# Nanobody mutations against a Ureaplasma diversum DUF4258 protein

Target, a DUF4258 domain-containing protein from Ureaplasma diversum: MSYYGIIKYKLTDHAISRLKQREPKFKDMSNIMISAHINQRLNNIRPAYTDTNGYLVYIDPYNHGYSFLINQDNIVITYTKRSINKGDFYAKRRW

Starting nanobody (VHH): QVQLQESGGGLVQAGGSLRLSCAASGNIFRIIEMGWYRQAPGKEREFVASIISSGGTDYADSVKGRFTISRDNAKNTVYLQMNSLKPEDTAVYYCAVLATLRNNPNKPYLYWGQGTQVTVSS

Co-folded model of the target and the binder:
């Protein structure tokens, strides 16, 4: 079986823990399988914006209320719920 | 090396409130995420709440609407306001801080506090 999408993003143990907390299906997967799944989500999207600390924020295409925080070395630092300001949301229309 | 100073635990009656604090100090380059976990006797440690530096928060379903996480960036301090406390909230609460150090600013580690006991009596 060939599913060799590029493994570009490395997940920290913390990011995997946060993913398991929000998506129970990951609790039964190996870290390798989780990494492959998450890389498939990330390889075809662009970061939505850069946060004030310089980390790239990628909106999870499978769970739009959540985002990956990724550094410039392609390390997935954490997975977290986005803070949405309703005024900013309507003004930007691009989050 | 990161030092976490937790405070605010104690004994409270059901329906009451407590506010936990955790101040982070040391050779910190960047704090990425701060949060709270808890462990009751005979149970696994569970996630309670987290806040990232850009302001996003997340909560375990069991505490949503009752607990509020916040931070003071100038003090590198995270708070957990716990309202409408129930006996099932009784646990040791641990502060957790995801941070990088000045001597390795690109490699984050998760640092843990020593824990503070919260006991909710009926």

The target site combines helical residues (His14, Arg18, Gln21, Arg22), strand residues (including Tyr55, Ile77, Thr78 and Thr80) and nearby loops. Numbering runs sequentially along each chain, not by an antibody scheme. All structures and binding outcomes here are computed, and none comes from an experiment. Every mutation is in the nanobody and is judged against the current lead, initially the starting sequence.

## Arg30Tyr

Arg30Tyr, in CDR1, is predicted to leave binding about the same. Both side chains rest against target Asn53 and Tyr55. Tyrosine adds a hydrogen bond to Asn53 without a clear benefit, so Arg30 stays.

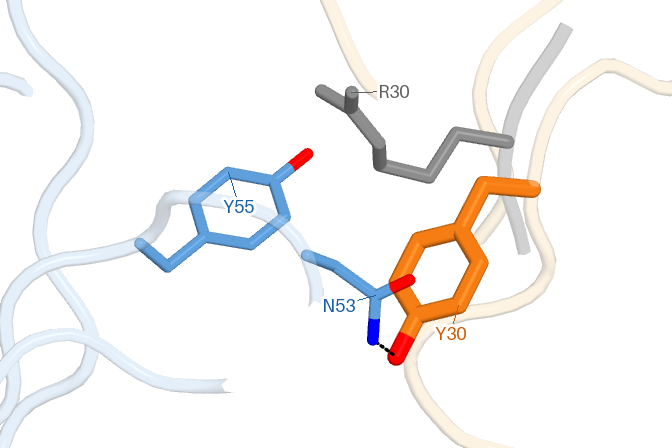
Arg30Tyr beside target Asn53 and Tyr55, with the old side chain gray, the new one orange and target residues blue. Only one of the repeated predictions is pictured each time, with dashes for its possible hydrogen bonds; the text goes by what most predictions agree on, which may be fewer bonds.

## Glu33Asn

The CDR1 mutant Glu33Asn is predicted to bind far more weakly. Glu33 forms a salt bridge with target Arg18 and hydrogen bonds with His14 and Thr78. Asparagine is shorter and neutral, so it probably cannot sustain this network, and the mutant has no reliable modelled placement.

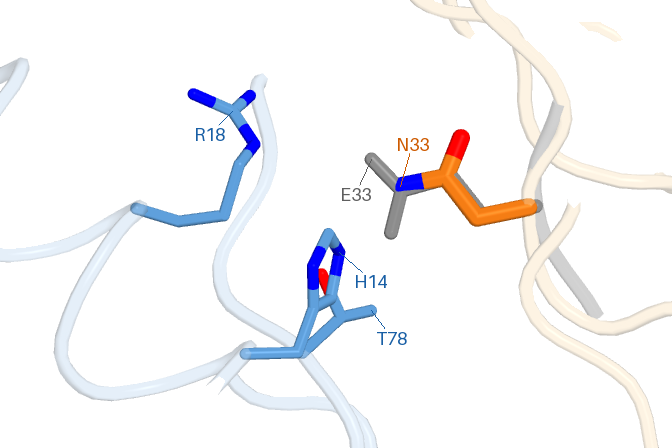
Glu33Asn, overlaid on the earlier pose, with target His14, Arg18 and Thr78.

## Leu98Gln

In CDR3, Leu98Gln is expected to hurt binding. Leucine lies against target His14, while the mutant's pose is uncertain. A polar amide may be a poorer cover for the histidine ring.

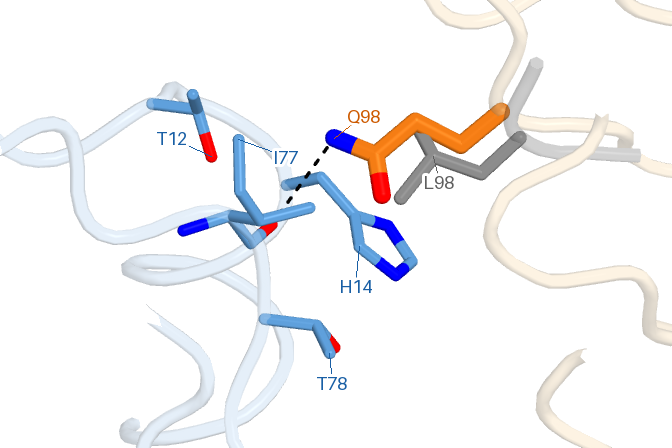
Leu98Gln near target Thr12, His14, Ile77 and Thr78.

## Leu98Gly

Leu98Gly is predicted to bind much worse. No dependable pose emerges, but glycine removes the side chain that meets target His14 and may also loosen CDR3.

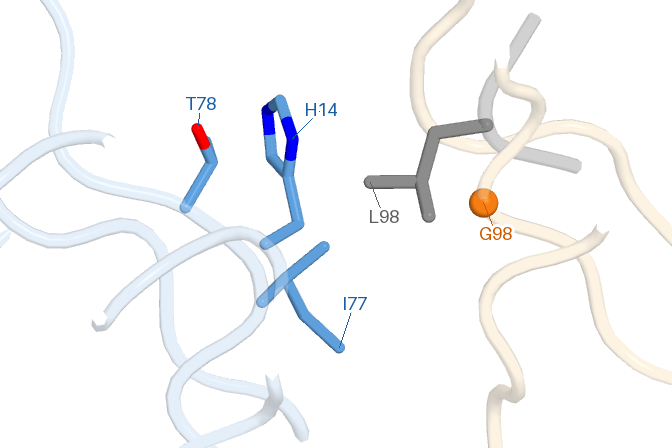
Leu98Gly near target His14, Ile77 and Thr78.

## Asp58Thr

Asp58Thr, in CDR2, is expected to hurt considerably. Aspartate forms a salt bridge with target Arg18, hydrogen-bonds to Tyr66 and touches Lys81. Threonine offers no negative charge to this basic patch, which may be why the mutant cannot be placed with confidence.

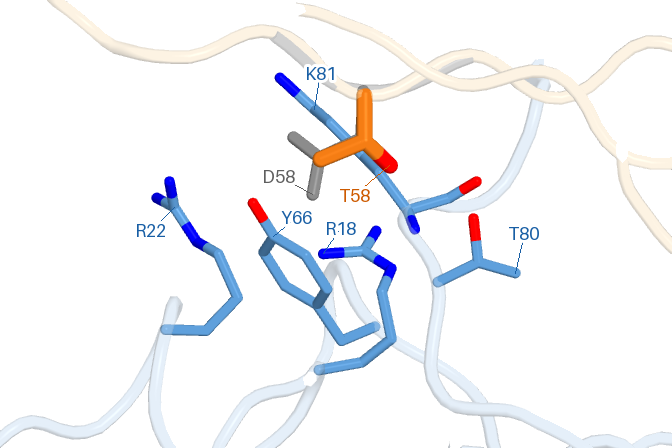
Asp58Thr, overlaid on the earlier pose, with target Arg18, Arg22, Tyr66, Thr80 and Lys81.

## Asp58Gln

With Asp58Gln, the nanobody is predicted to bind far more weakly, and its placement is again unresolved. Glutamine can hydrogen-bond but cannot form the salt bridge to target Arg18. Together with threonine, it suggests that polarity alone is insufficient here.

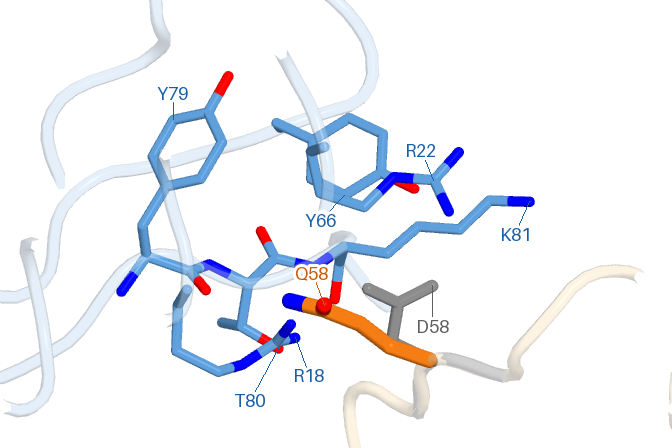
Asp58Gln, overlaid on the earlier pose, with target Arg18, Arg22, Tyr66, Tyr79, Thr80 and Lys81.

## Leu98Phe

Leu98Phe is predicted to bind about as well as the current lead, which keeps leucine. Phenylalanine retains the contact with target His14 and reaches Ile77, while nanobody Tyr37 gains a hydrogen bond to target Gln21. Set beside glutamine and glycine, this suggests that the position needs a sizeable hydrophobic group, with little reward for extra bulk.

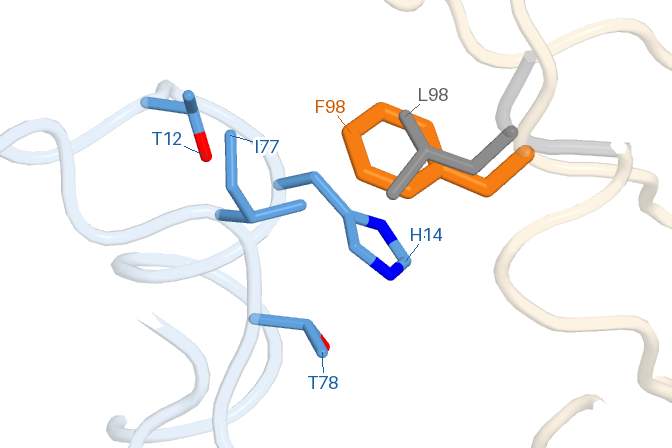
Leu98Phe near target Thr12, His14, Ile77 and Thr78.

## Ile32Arg

The CDR1 mutation Ile32Arg is expected to hurt badly. Isoleucine sits against target Tyr55 and Ile77, a largely nonpolar surface that probably accommodates a long, charged side chain poorly. The mutant's docking is uncertain.

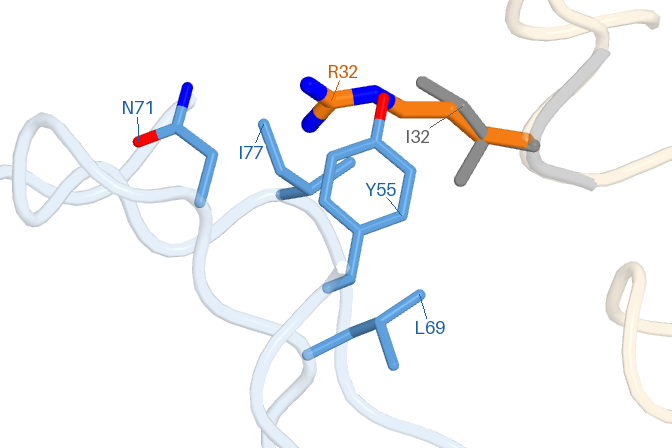
Ile32Arg, overlaid on the earlier pose, with target Tyr55, Leu69, Asn71 and Ile77.

## Glu33Gln

Glu33Gln is predicted to bind much more weakly, with no trustworthy pose. Glutamine nearly matches glutamate in size and shape, so the lost charge opposite target Arg18 is the likeliest cause.

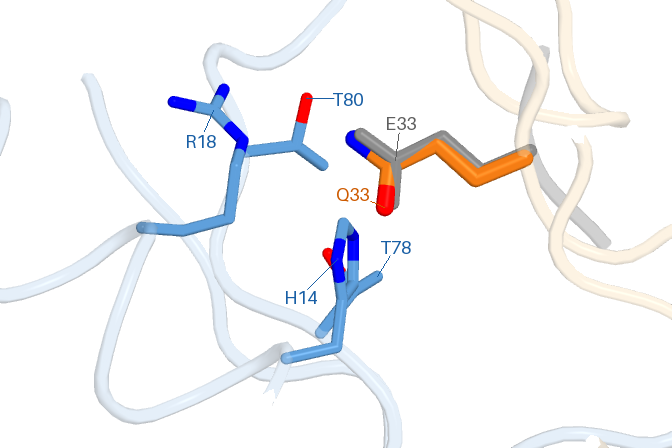
Glu33Gln, overlaid on the earlier pose, with target His14, Arg18, Thr78 and Thr80.

## Ile32Met

Ile32Met is predicted to bind worse, though the loss is smaller than with arginine. Its pose is also doubtful. Methionine is hydrophobic but flexible and unbranched, so target Tyr55 and Ile77 may prefer isoleucine's compact shape.

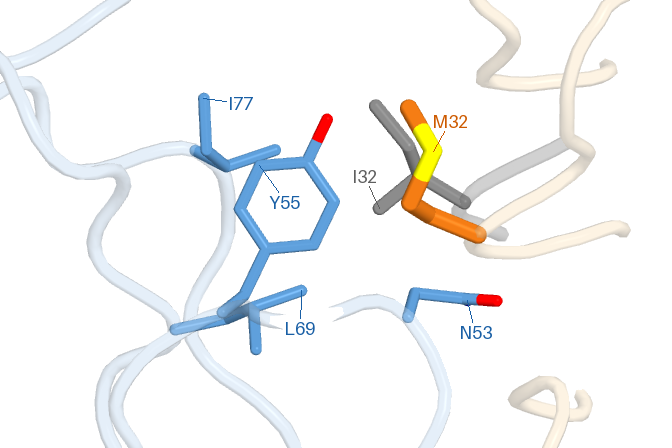
Ile32Met near target Asn53, Tyr55, Leu69 and Ile77.

## Thr57Asp

Thr57Asp, in CDR2, is predicted to bind far more tightly and becomes the current lead. Both residues only graze target Lys81. Elsewhere, nanobody Arg30 gains a hydrogen bond to target Asn53 and loses contact with Tyr55. These contacts do not explain so large a gain, although longer-range attraction to the basic patch may contribute.

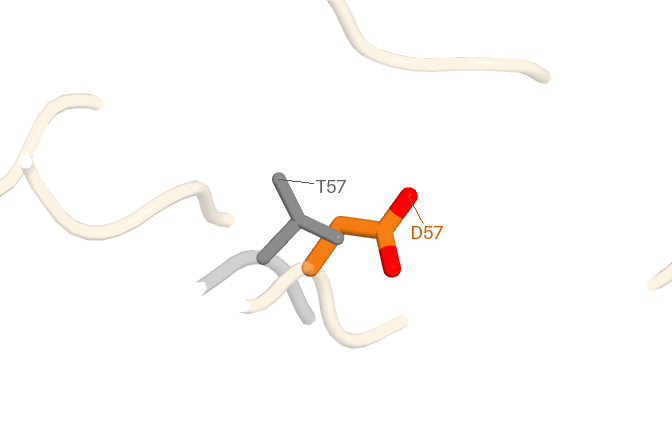
Thr57Asp, with no target residue close enough to draw.

## Ser54Lys

Added to Thr57Asp, the CDR2 mutation Ser54Lys is expected to hurt. Serine only brushes target Ser83, and lysine finds no stable partner. The contacts leave the cause unclear, but added positive charge may be unwelcome near a basic surface.

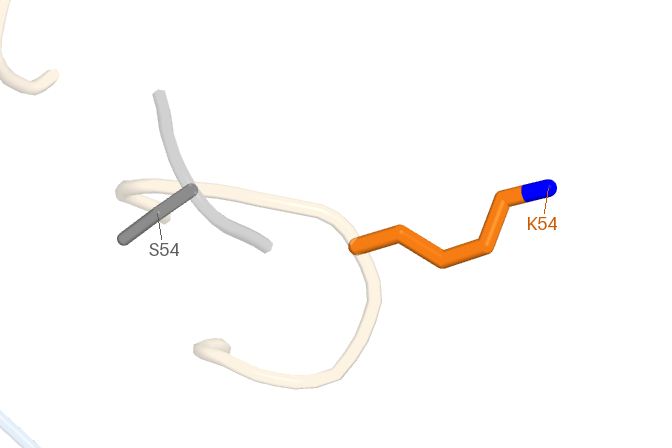
Ser54Lys, with the old binder overlaid on the new pose and no target residue close enough to draw.

## Gly55Leu

Gly55Leu, also in CDR2, is predicted to bind better and joins Thr57Asp in the current lead. Glycine makes only a glancing contact with target Ser83. Leucine nestles against target Val57, Leu69 and Thr80, and its backbone hydrogen-bonds to that of Ser83. Covering this largely nonpolar patch plausibly supplies the gain.

Neighboring contacts shift too. Nanobody Ser54 gains a hydrogen bond to target Asp51, while nanobody Ser53 and Asp58 lose theirs to target Asn53 and Tyr66, respectively.

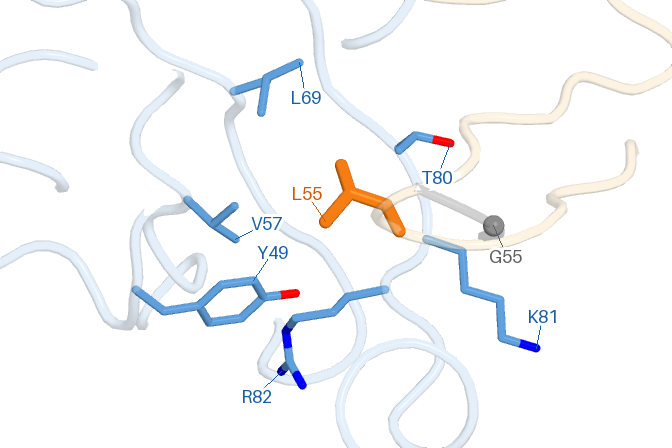
Gly55Leu, with the old binder overlaid on the new pose, among target Tyr49, Val57, Leu69, Thr80, Lys81 and Arg82.

## Ser54Lys in the Leu55 background

With Leu55 present, Ser54Lys is predicted to bind far worse than the current lead. Lysine gives up serine's hydrogen bond to target Asp51, forms no salt bridge with it, and merely skims Thr52 and Tyr90. Nanobody Leu55 also loses target Val57, and nanobody Asp58 loses a hydrogen bond to the target's Lys81 backbone. Lysine seems ill-suited to this loop in either background, perhaps costing more here because there are more contacts to disturb.

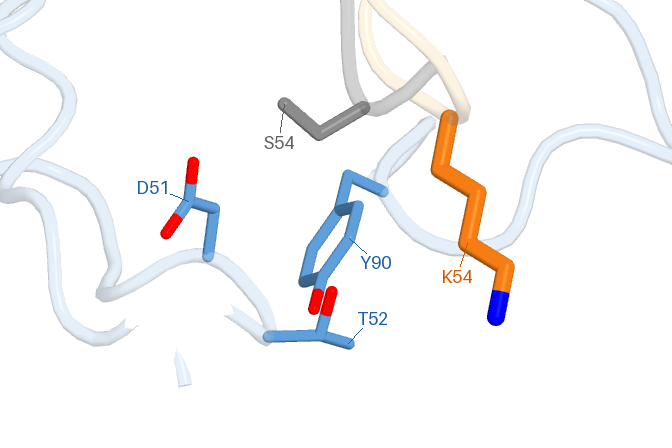
Ser54Lys near target Asp51, Thr52 and Tyr90.

## Glu33Arg

Glu33Arg is expected to hurt severely, and the mutant has no well-defined pose. It would put a positive charge where glutamate pairs with target Arg18. All three substitutions at this position point to a need for the carboxylate.

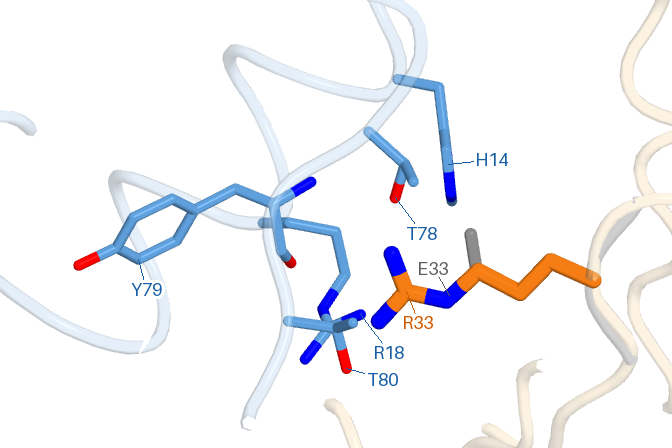
Glu33Arg, overlaid on the earlier pose, with target His14, Arg18, Thr78, Tyr79 and Thr80.

## Pro108Glu

In CDR3, Pro108Glu is predicted to bind more tightly and is added to the current lead. Proline touches target Ile77. Glutamate keeps that contact and extends to Tyr55 and Asn71, hydrogen-bonding to both. Its carbon chain and polar tip appear to suit this mixed surface. Nearby, nanobody Leu98 gains contact with target Ile77 as nanobody Ile32 loses it.

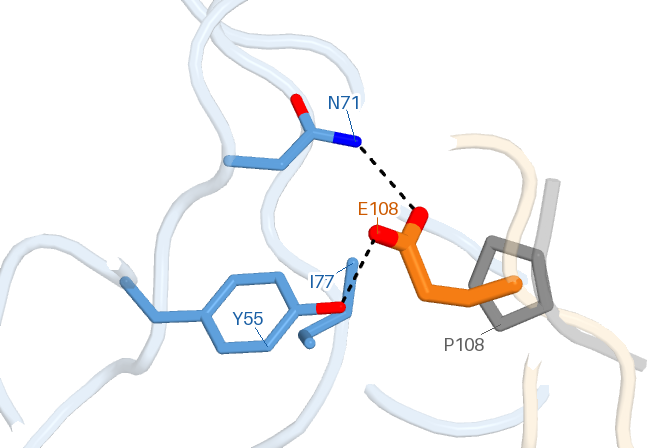
Pro108Glu with target Tyr55, Asn71 and Ile77.

## Leu110Phe

The CDR3 mutant Leu110Phe shows no clear change in predicted binding, so leucine stays. Either residue leans on target His14, suggesting that the aromatic ring adds little. Nanobody Ile32 regains contact with target Ile77, to no evident advantage.

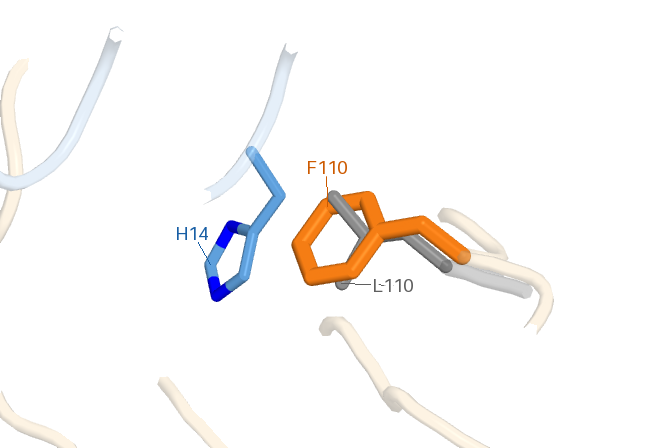
Leu110Phe beside target His14.

## Gly55Leu + Thr57Asp + Pro108Glu

The best design overall carries Gly55Leu + Thr57Asp + Pro108Glu. It has a confidently modelled interface and is predicted to bind far better than the starting nanobody.

Final sequence: QVQLQESGGGLVQAGGSLRLSCAASGNIFRIIEMGWYRQAPGKEREFVASIISSLGDDYADSVKGRFTISRDNAKNTVYLQMNSLKPEDTAVYYCAVLATLRNNPNKEYLYWGQGTQVTVSS

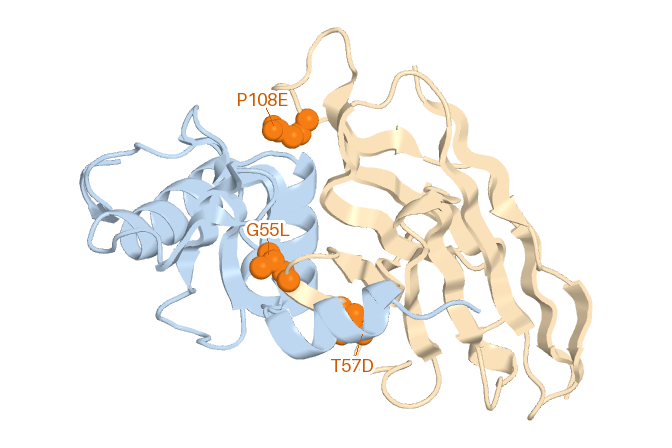
The whole final complex, with the target pale blue, the nanobody pale orange and side chains that differ from the start as orange spheres.

## What this target wants from a binder

The predictions favor acidic side chains facing the target's basic helix. Nanobody Glu33 and Asp58 both pair with target Arg18, and in the final model nanobody Asp58 and Asp61 pair with target Arg22. Aspartate is also favored at nanobody position 57, though its contacts do not show why.

Around these charges, the predictions favor fitted hydrophobic groups: nanobody Ile32 against target Tyr55, Leu55 against target Val57 and Thr80, and leucine or phenylalanine at positions 98 and 110 against target His14. At nanobody position 108, they favor glutamate, which can hydrogen-bond to target Tyr55 and Asn71.

The changes to avoid in the nanobody, on these predictions, are removing the negative charge at 33 or 58, arginine or methionine at 32, lysine at 54, and glutamine or glycine at 98. Aromatic replacements at 30, 98 and 110 are tolerated but bring no expected gain.